Researcher: The binder covers a stretch of beta sheet and a neighbouring loop on ApaG, a protein from Pseudomonadota.
The target is: MSAGVRVEVHVKPEYAEVHSDPGNRRYLFIYHVSIYNAGTVSVQLLSRYWQISDADGRVEEVQGDGVVGQQPVIAAGQAFYYHSFCVLETPVGCMQGSYRMSRPDDGEVFDVPIAAFTLAVPGSLN
The starting design, a 63-residue helical minibinder, is: ELVERLRRRAFEIFGRLGAEERREAEEEFERFIEEYAERLSDEELERAFFEFMEEVMEKYFPR

Predicted complex (target, then binder):
């Protein structure tokens, strides 16, 4: 773990019923991401990695530069917020991953984990 | 009516975009409506609309 770095990631998913089509196995979720820099130095988000799984055991991996077209620099004590969409073929699934980040001052690169979270249509876990 | 409901649903998503991207997406939607709304049944138009919105989300909101 890089000195002076402490990054906290929180993700809140929600099911977007109006934009889903269950009759055709399309369940759309919005996930809201908060990336808080609780450390003492700036950090920059360089890339993201997601592992996305559904209830049928399908697994998809996503890798790409930035998030929503941005590579934000997040100062100590500040947060960056964004949201995006994930479509599943089942009413339940899971996302997890990581962000690749750097310290702009010296270019040191490190990974920040994104803890697994469940995507679920309300009532589908009962 | 259906077209107005579809417009409201699309524009809710488009409202999450920056100004230039929103204008582009709204123009794409109006071309979609112009091409298909009088040619397709309501059921067919709804199915085509979901396909259209999938393309929009892949373009503007990459995972």
């Amino acid at each position: 773990m890089s000195a002076g770095v402490r990054v906290e990631v929180h993700v809140k998913p929600e099911y977007a019923e109006v934009h889903s089509d269950p009759g055709n196995r399309r369940y759309l979720f919005i996930y809201h991401v908060s990336i808080y820099n609780a450390g003492t130095v700036s950090v920059q988000l360089l890339s993201r990695y997601w592992q996305i799984s559904d209830a049928d055991g399908r697994v998809e991996e996503v890798q790409g530069d930035g998030v929503v077209g941005q590579q934000p620099v997040i100062a100590a004590g500040q947060a960056f917020y964004y949201h995006s969409f994930c479509v599943l073929e089942t009413p339940v699934g899971c996302m997890q991953g990581s962000y690749r980040m750097s310290r702009p001052d010296d270019g040191e690169v490190f990974d920040v984990p994104i803890a697994a979270f469940t995507l679920a249509v309300p009532g589908s876990l009962n | 009516e259906l077209v107005e409901r579809l417009r409201r649903r699309a524009f809710e998503i488009f409202g999450r975009l920056g100004a230039e991207e929103r204008r582009e997406a709204e123009e794409e939607f109006e071309r979609f409506i112009e091409e298909y709304a009088e040619r397709l049944s309501d059921e067919e138009l709804e199915r085509a609309f979901f396909e259209f919105m999938e393309e929009v989300m892949e373009k503007y909101f990459p995972r």
How do they meet?

Modeller: The binder's first and third helices cover target L28, H83, F85 and the loop around H19, while its tail reaches S84, R48 and I52. All structures and outcomes here are computed, and none is confirmed by experiment.

Researcher: Binder E12 hydrogen-bonds to target H19. Binder R63 touches target I52, V62 and C86, with a backbone bond to R48 and a salt bridge to E60. Is E12Y+R63P predicted to bind more strongly?

Modeller: No, more weakly, so the starting design stays. Its placement is uncertain. Proline cannot form that salt bridge, but either edit could be responsible.

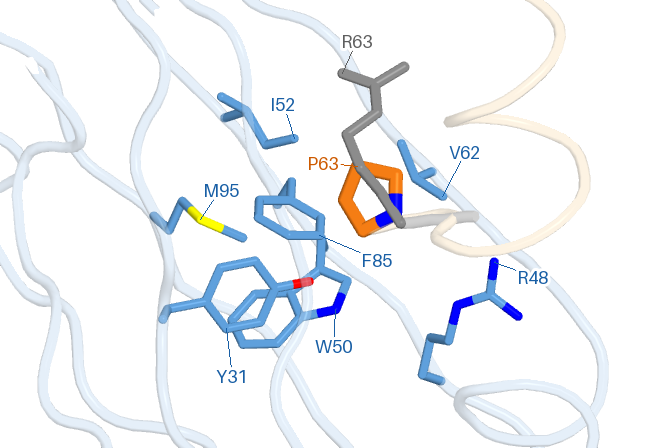
R63P near target R48, W50 and I52, with the old side chain gray, the new one orange and target residues blue. These views use one predicted model apiece and draw its polar contacts as dashes; the text follows the consensus of the predictions, so the two can differ.

Researcher: Binder E43 and M53, in the third helix, make no lasting target contact. Is E43A+M53L a weaker or stronger partner in the model?

Modeller: Stronger, it appears, making it the best design so far. A43 stays clear and L53 grazes target H19. Contacts explain little here, though both new residues suit helices.

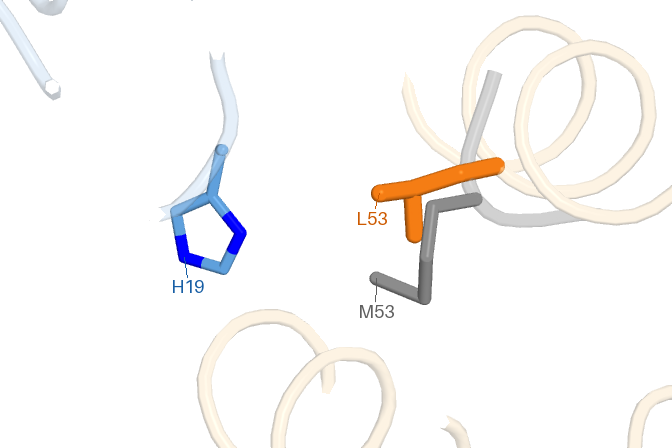
M53L beside target H19.

Researcher: Binder I13 rests on target H19 and F85. Binder R16 lies against target H83 and F85, hydrogen-bonding to H83, and R63 pairs with target E60. Should I13N+R16D+R63I keep, gain or lose binding?

Modeller: It is likely to lose a great deal, with no reliable placement. Short polar residues probably cover those rings poorly, though the salt bridge goes too.

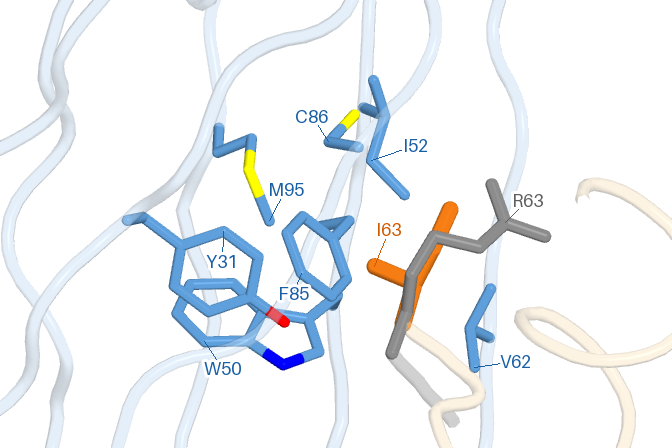
R63I near target W50, I52 and V62.

Researcher: Binder F50 now leans on target D21 and R26, and R63 on target I52 and V62. Is F50L+R63H a stronger binder by prediction?

Modeller: No, far weaker, and its position is unresolved. Leucine offers the target loop less surface, and histidine lacks arginine's reach and dependable charge. Either might matter.

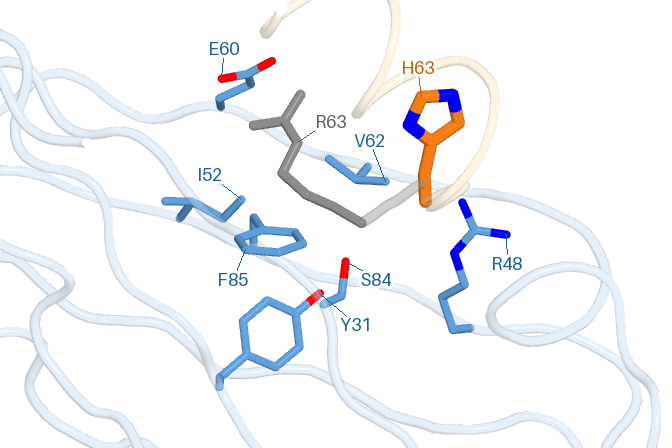
R63H, overlaid on the earlier pose, near target R48, I52 and E60.

Researcher: Binder R9 brushes target V18 and H19, E38 in the second helix has no regular contact, and M57 sits on target L28 and F85. Is R9L+E38D+M57Q modelled as weaker or stronger?

Modeller: Much weaker, it appears, without a trustworthy pose, so the best design so far stands. I suspect glutamine's polar amide on that hydrophobic patch, though it isn't tested alone.

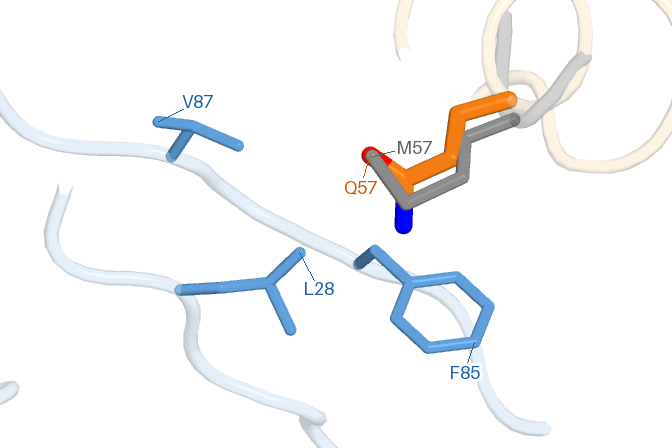
M57Q, overlaid on the earlier pose, near target L28, F85 and V87.

Researcher: Binder R16 contacts target H83 and F85, E51 skims target R26, and M57 covers target L28 and F85. What is expected of R16F+E51W+M57Y?

Modeller: A large loss of binding, with no settled arrangement. Three bulky rings may crowd a surface that accommodates flexible side chains.

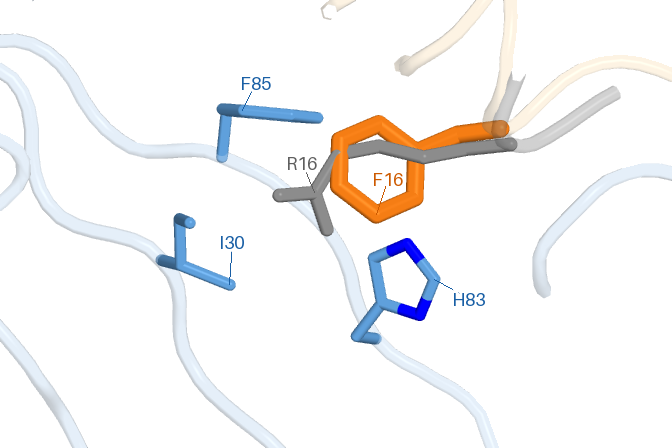
R16F near target I30, H83 and F85.

Researcher: R9I+E46R replaces the binder arginine grazing target V18 and H19, and reverses a third-helix charge with no persistent contact. Is it predicted to be stronger?

Modeller: No, far weaker, and it cannot be placed reliably. The few original contacts don't explain such a drop.

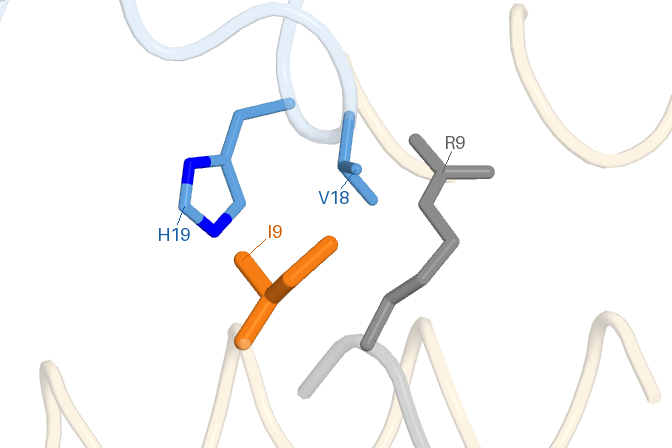
R9I beside target V18 and H19.

Researcher: Binder G18 sits in a loop, making no regular target contact, while R9 lightly meets target V18 and H19. Is R9I+G18P a weaker or stronger partner in the model?

Modeller: Far weaker, it appears, with an uncertain pose. Proline could distort a turn that needs glycine's flexibility, but R9I may contribute.

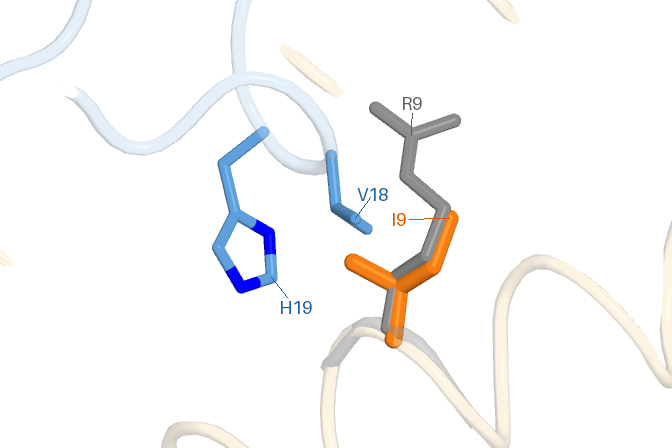
R9I, overlaid on the earlier pose, near target V18 and H19.

Researcher: R9N+I13L+R16Y changes the binder's first helix where it faces target V18, H19, H83 and F85. Should it keep, gain or lose binding?

Modeller: It is likely to lose binding, and its placement is doubtful. Asparagine favors helices less, and tyrosine cannot reproduce arginine's flexible reach, but the causes are inseparable.

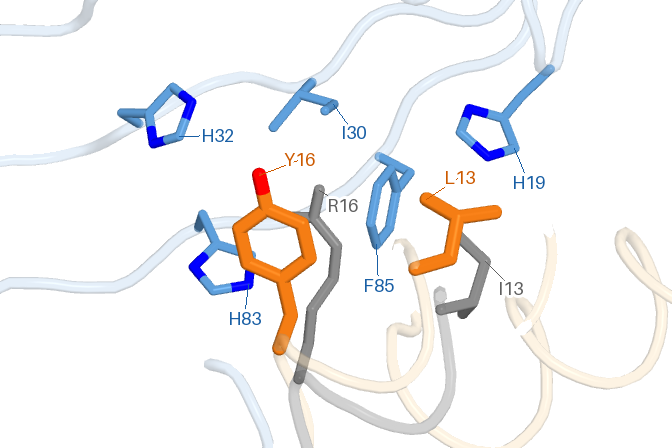
R16Y and I13L near target H19, H83 and F85.

Researcher: Binder R9 and I13 both touch target H19, and I13 also meets target F85. Is R9I+I13L computed to bind more strongly?

Modeller: No, far more weakly, with no dependable pose, so E43A+M53L remains the best design so far. Both I13L mutants fare badly, hinting that isoleucine's branching matters, although neither isolates it.

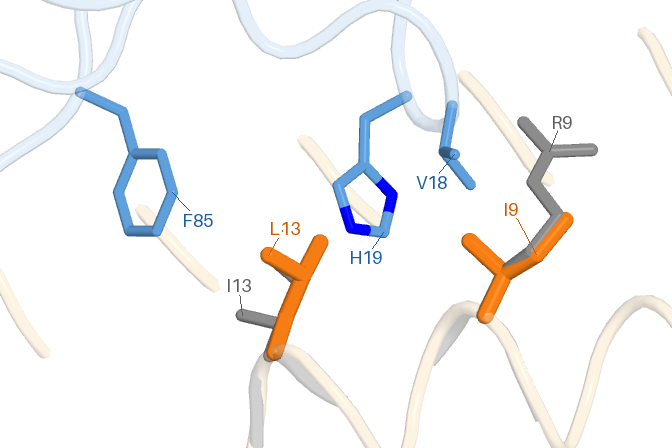
I13L and R9I, overlaid on the earlier pose, near target V18, H19 and F85.

Researcher: Binder R9 skims target V18 and H19, M57 lies on target L28 and F85, and R63 contacts target R48, I52, E60 and V62. Is R9I+M57L+R63P modelled as weaker or stronger?

Modeller: Much stronger, it appears, and it becomes the best design so far. I9 nestles against target V18 and H19, with a backbone hydrogen bond to H19. L57 retains the hydrophobic patch. P63 gives up the salt bridge and V62 but keeps target I52 and the backbone bond to R48. Binder R47, L53 and E54 gain packing on target N24, H19 and V87 respectively, while binder F50 leaves target R26.

Leucine may fit more snugly and proline may stiffen the tail. R9I and R63P also occur in weaker mutants, so their value may depend on their company, and no single edit earns the credit.

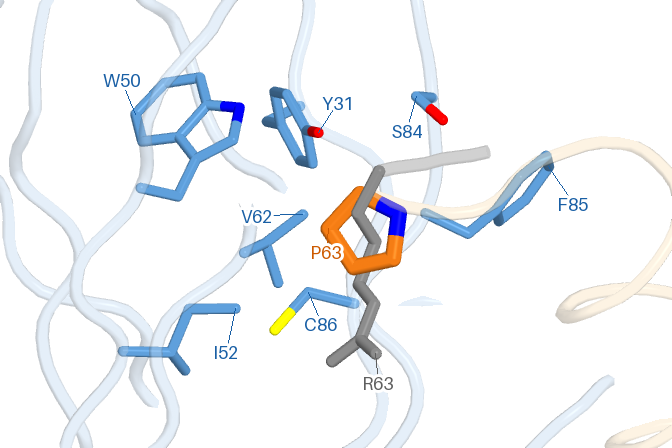
R63P near target W50, I52 and V62.

Researcher: Binder R16 meets target H83 and F85, G18 has no lasting contact, and L57 covers target L28 and F85. What is expected of R16A+G18P+L57Q?

Modeller: A large loss of binding, with no clear placement. Alanine removes reach, proline constrains the loop and glutamine makes a hydrophobic contact polar. Any could contribute.

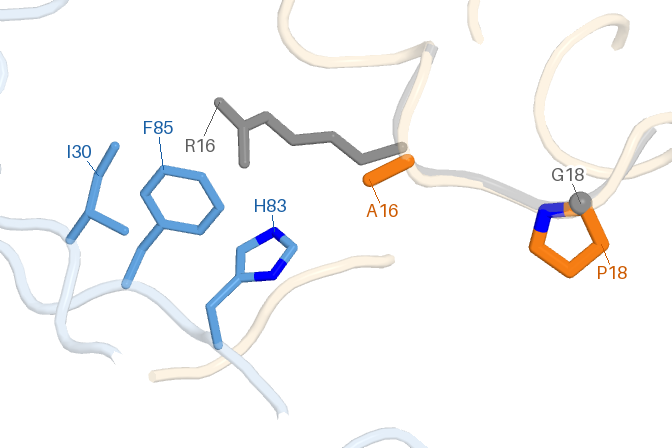
R16A and G18P, overlaid on the earlier pose, with target I30, H83 and F85.

Researcher: Binder L57 and F61 share target F85. L57 also touches target L28, and F61's backbone bonds to target S84. Is L57Q+F61M predicted to be stronger?

Modeller: No, far weaker, and the pose is unreliable. Every mutant with glutamine at 57 drops sharply, suggesting that this position needs a nonpolar side chain.

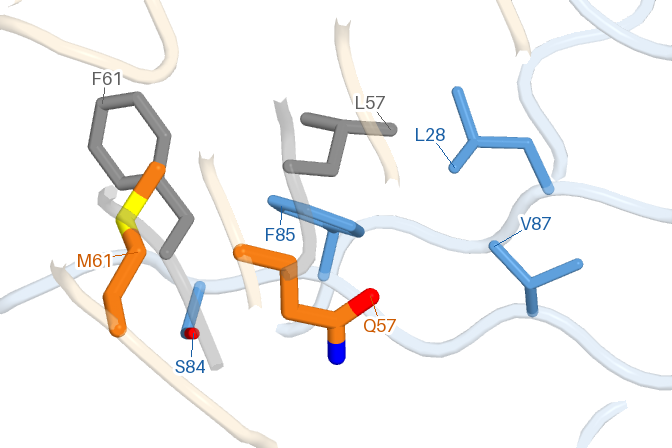
L57Q and F61M near target L28, S84 and F85.

Researcher: Binder E46 has no consistent contact, while F61 lies on target F85 and bonds to S84. Is E46R+F61M a weaker or stronger partner in the model?

Modeller: Stronger, it appears, so this is now the best design so far. R46 stays clear of the target. M61 keeps the backbone bond and spreads across target H83, S84 and F85. Binder R16 gains target I30, and its hydrogen bond to H83 now involves backbone. Flexible methionine may follow the strand better, though R46 could help indirectly. This also points to L57Q as the previous mutant's problem.

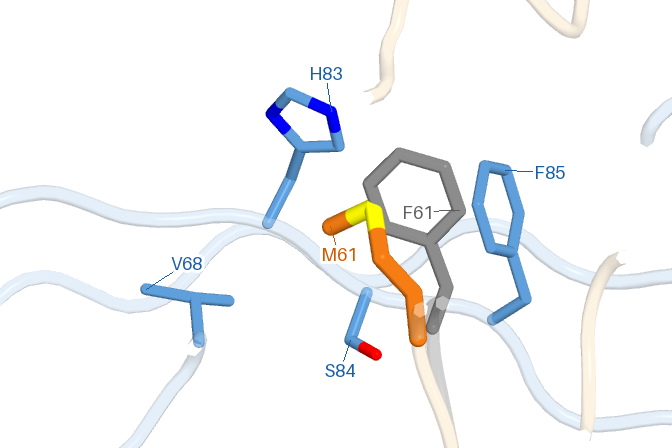
F61M beside target H83, S84 and F85.

Researcher: Binder R47 touches and hydrogen-bonds to target N24, and P63 contacts target R48 and I52. Should R47E+P63F keep, gain or lose binding?

Modeller: It is likely to lose heavily, with no convincing pose. Glutamate cannot donate hydrogen bonds as arginine does, and phenylalanine adds bulk while freeing the tail. Either may be costly.

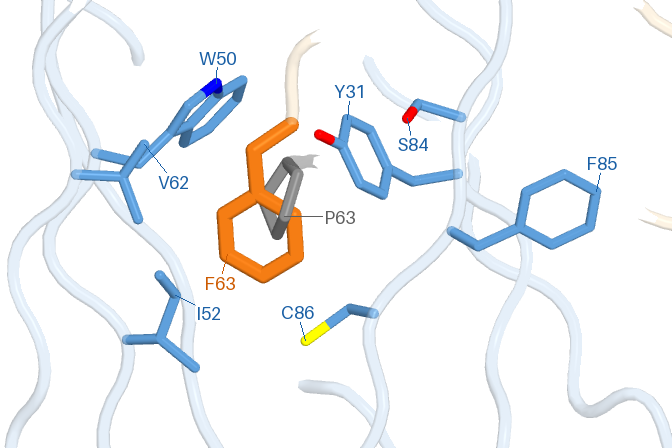
P63F near target W50, I52 and V62.

Researcher: Binder E12 now only grazes target H19, while R16 spans target I30, H83 and F85. Is E12Y+R16A computed to bind more strongly?

Modeller: No, far more weakly, and its placement is uncertain. Alanine probably leaves those three residues uncovered, though E12Y also appears in another weaker mutant.

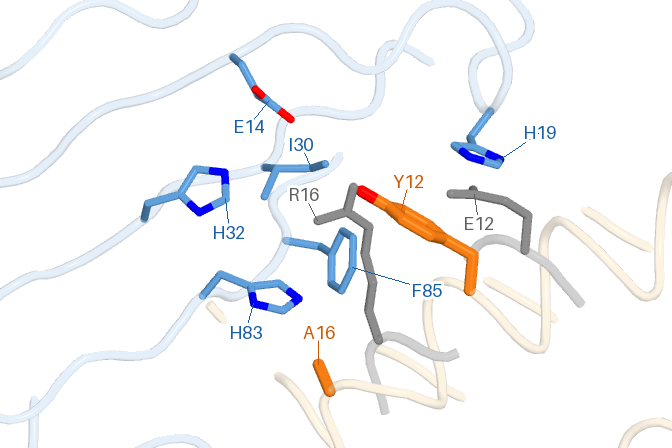
R16A and E12Y near target H19, I30, H83 and F85.

Researcher: Which design is best overall?

Modeller: The one carrying R9I+E43A+E46R+M53L+M57L+F61M+R63P. It is predicted to bind far better than the start, with a confidently modelled interface.
Its sequence is: ELVERLRRIAFEIFGRLGAEERREAEEEFERFIEEYAERLSDAELRRAFFEFLEEVLEKYMPP

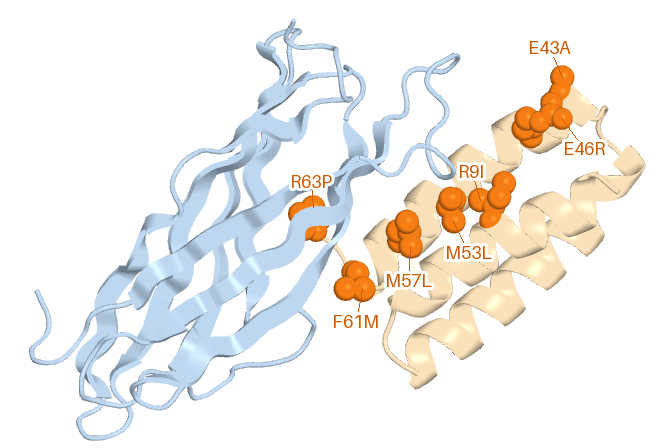
The final complex, with the target pale blue, the binder pale orange and side chains that differ from the start as orange spheres.

Researcher: What does this target want from a binder?

Modeller: The predictions favor nonpolar cover on two patches: binder I13, L57 and M61 around target F85, and binder I9, I13, F50 and L53 around target H19. They favor long, flexible R16 across target I30, H83 and F85, and a tail whose backbone bonds to target S84 and R48, ending in proline against I52. At the rim, binder R47 hydrogen-bonds to target N24, and binder E51 and E54 pair with target R26.

They disfavor glutamine at binder position 57, replacing R16 or I13, proline at 18, and crowding the interface with new aromatic rings. Because every mutant combines edits, these preferences are inferences, and an edit from a weaker mutant can still belong in a design predicted to be stronger.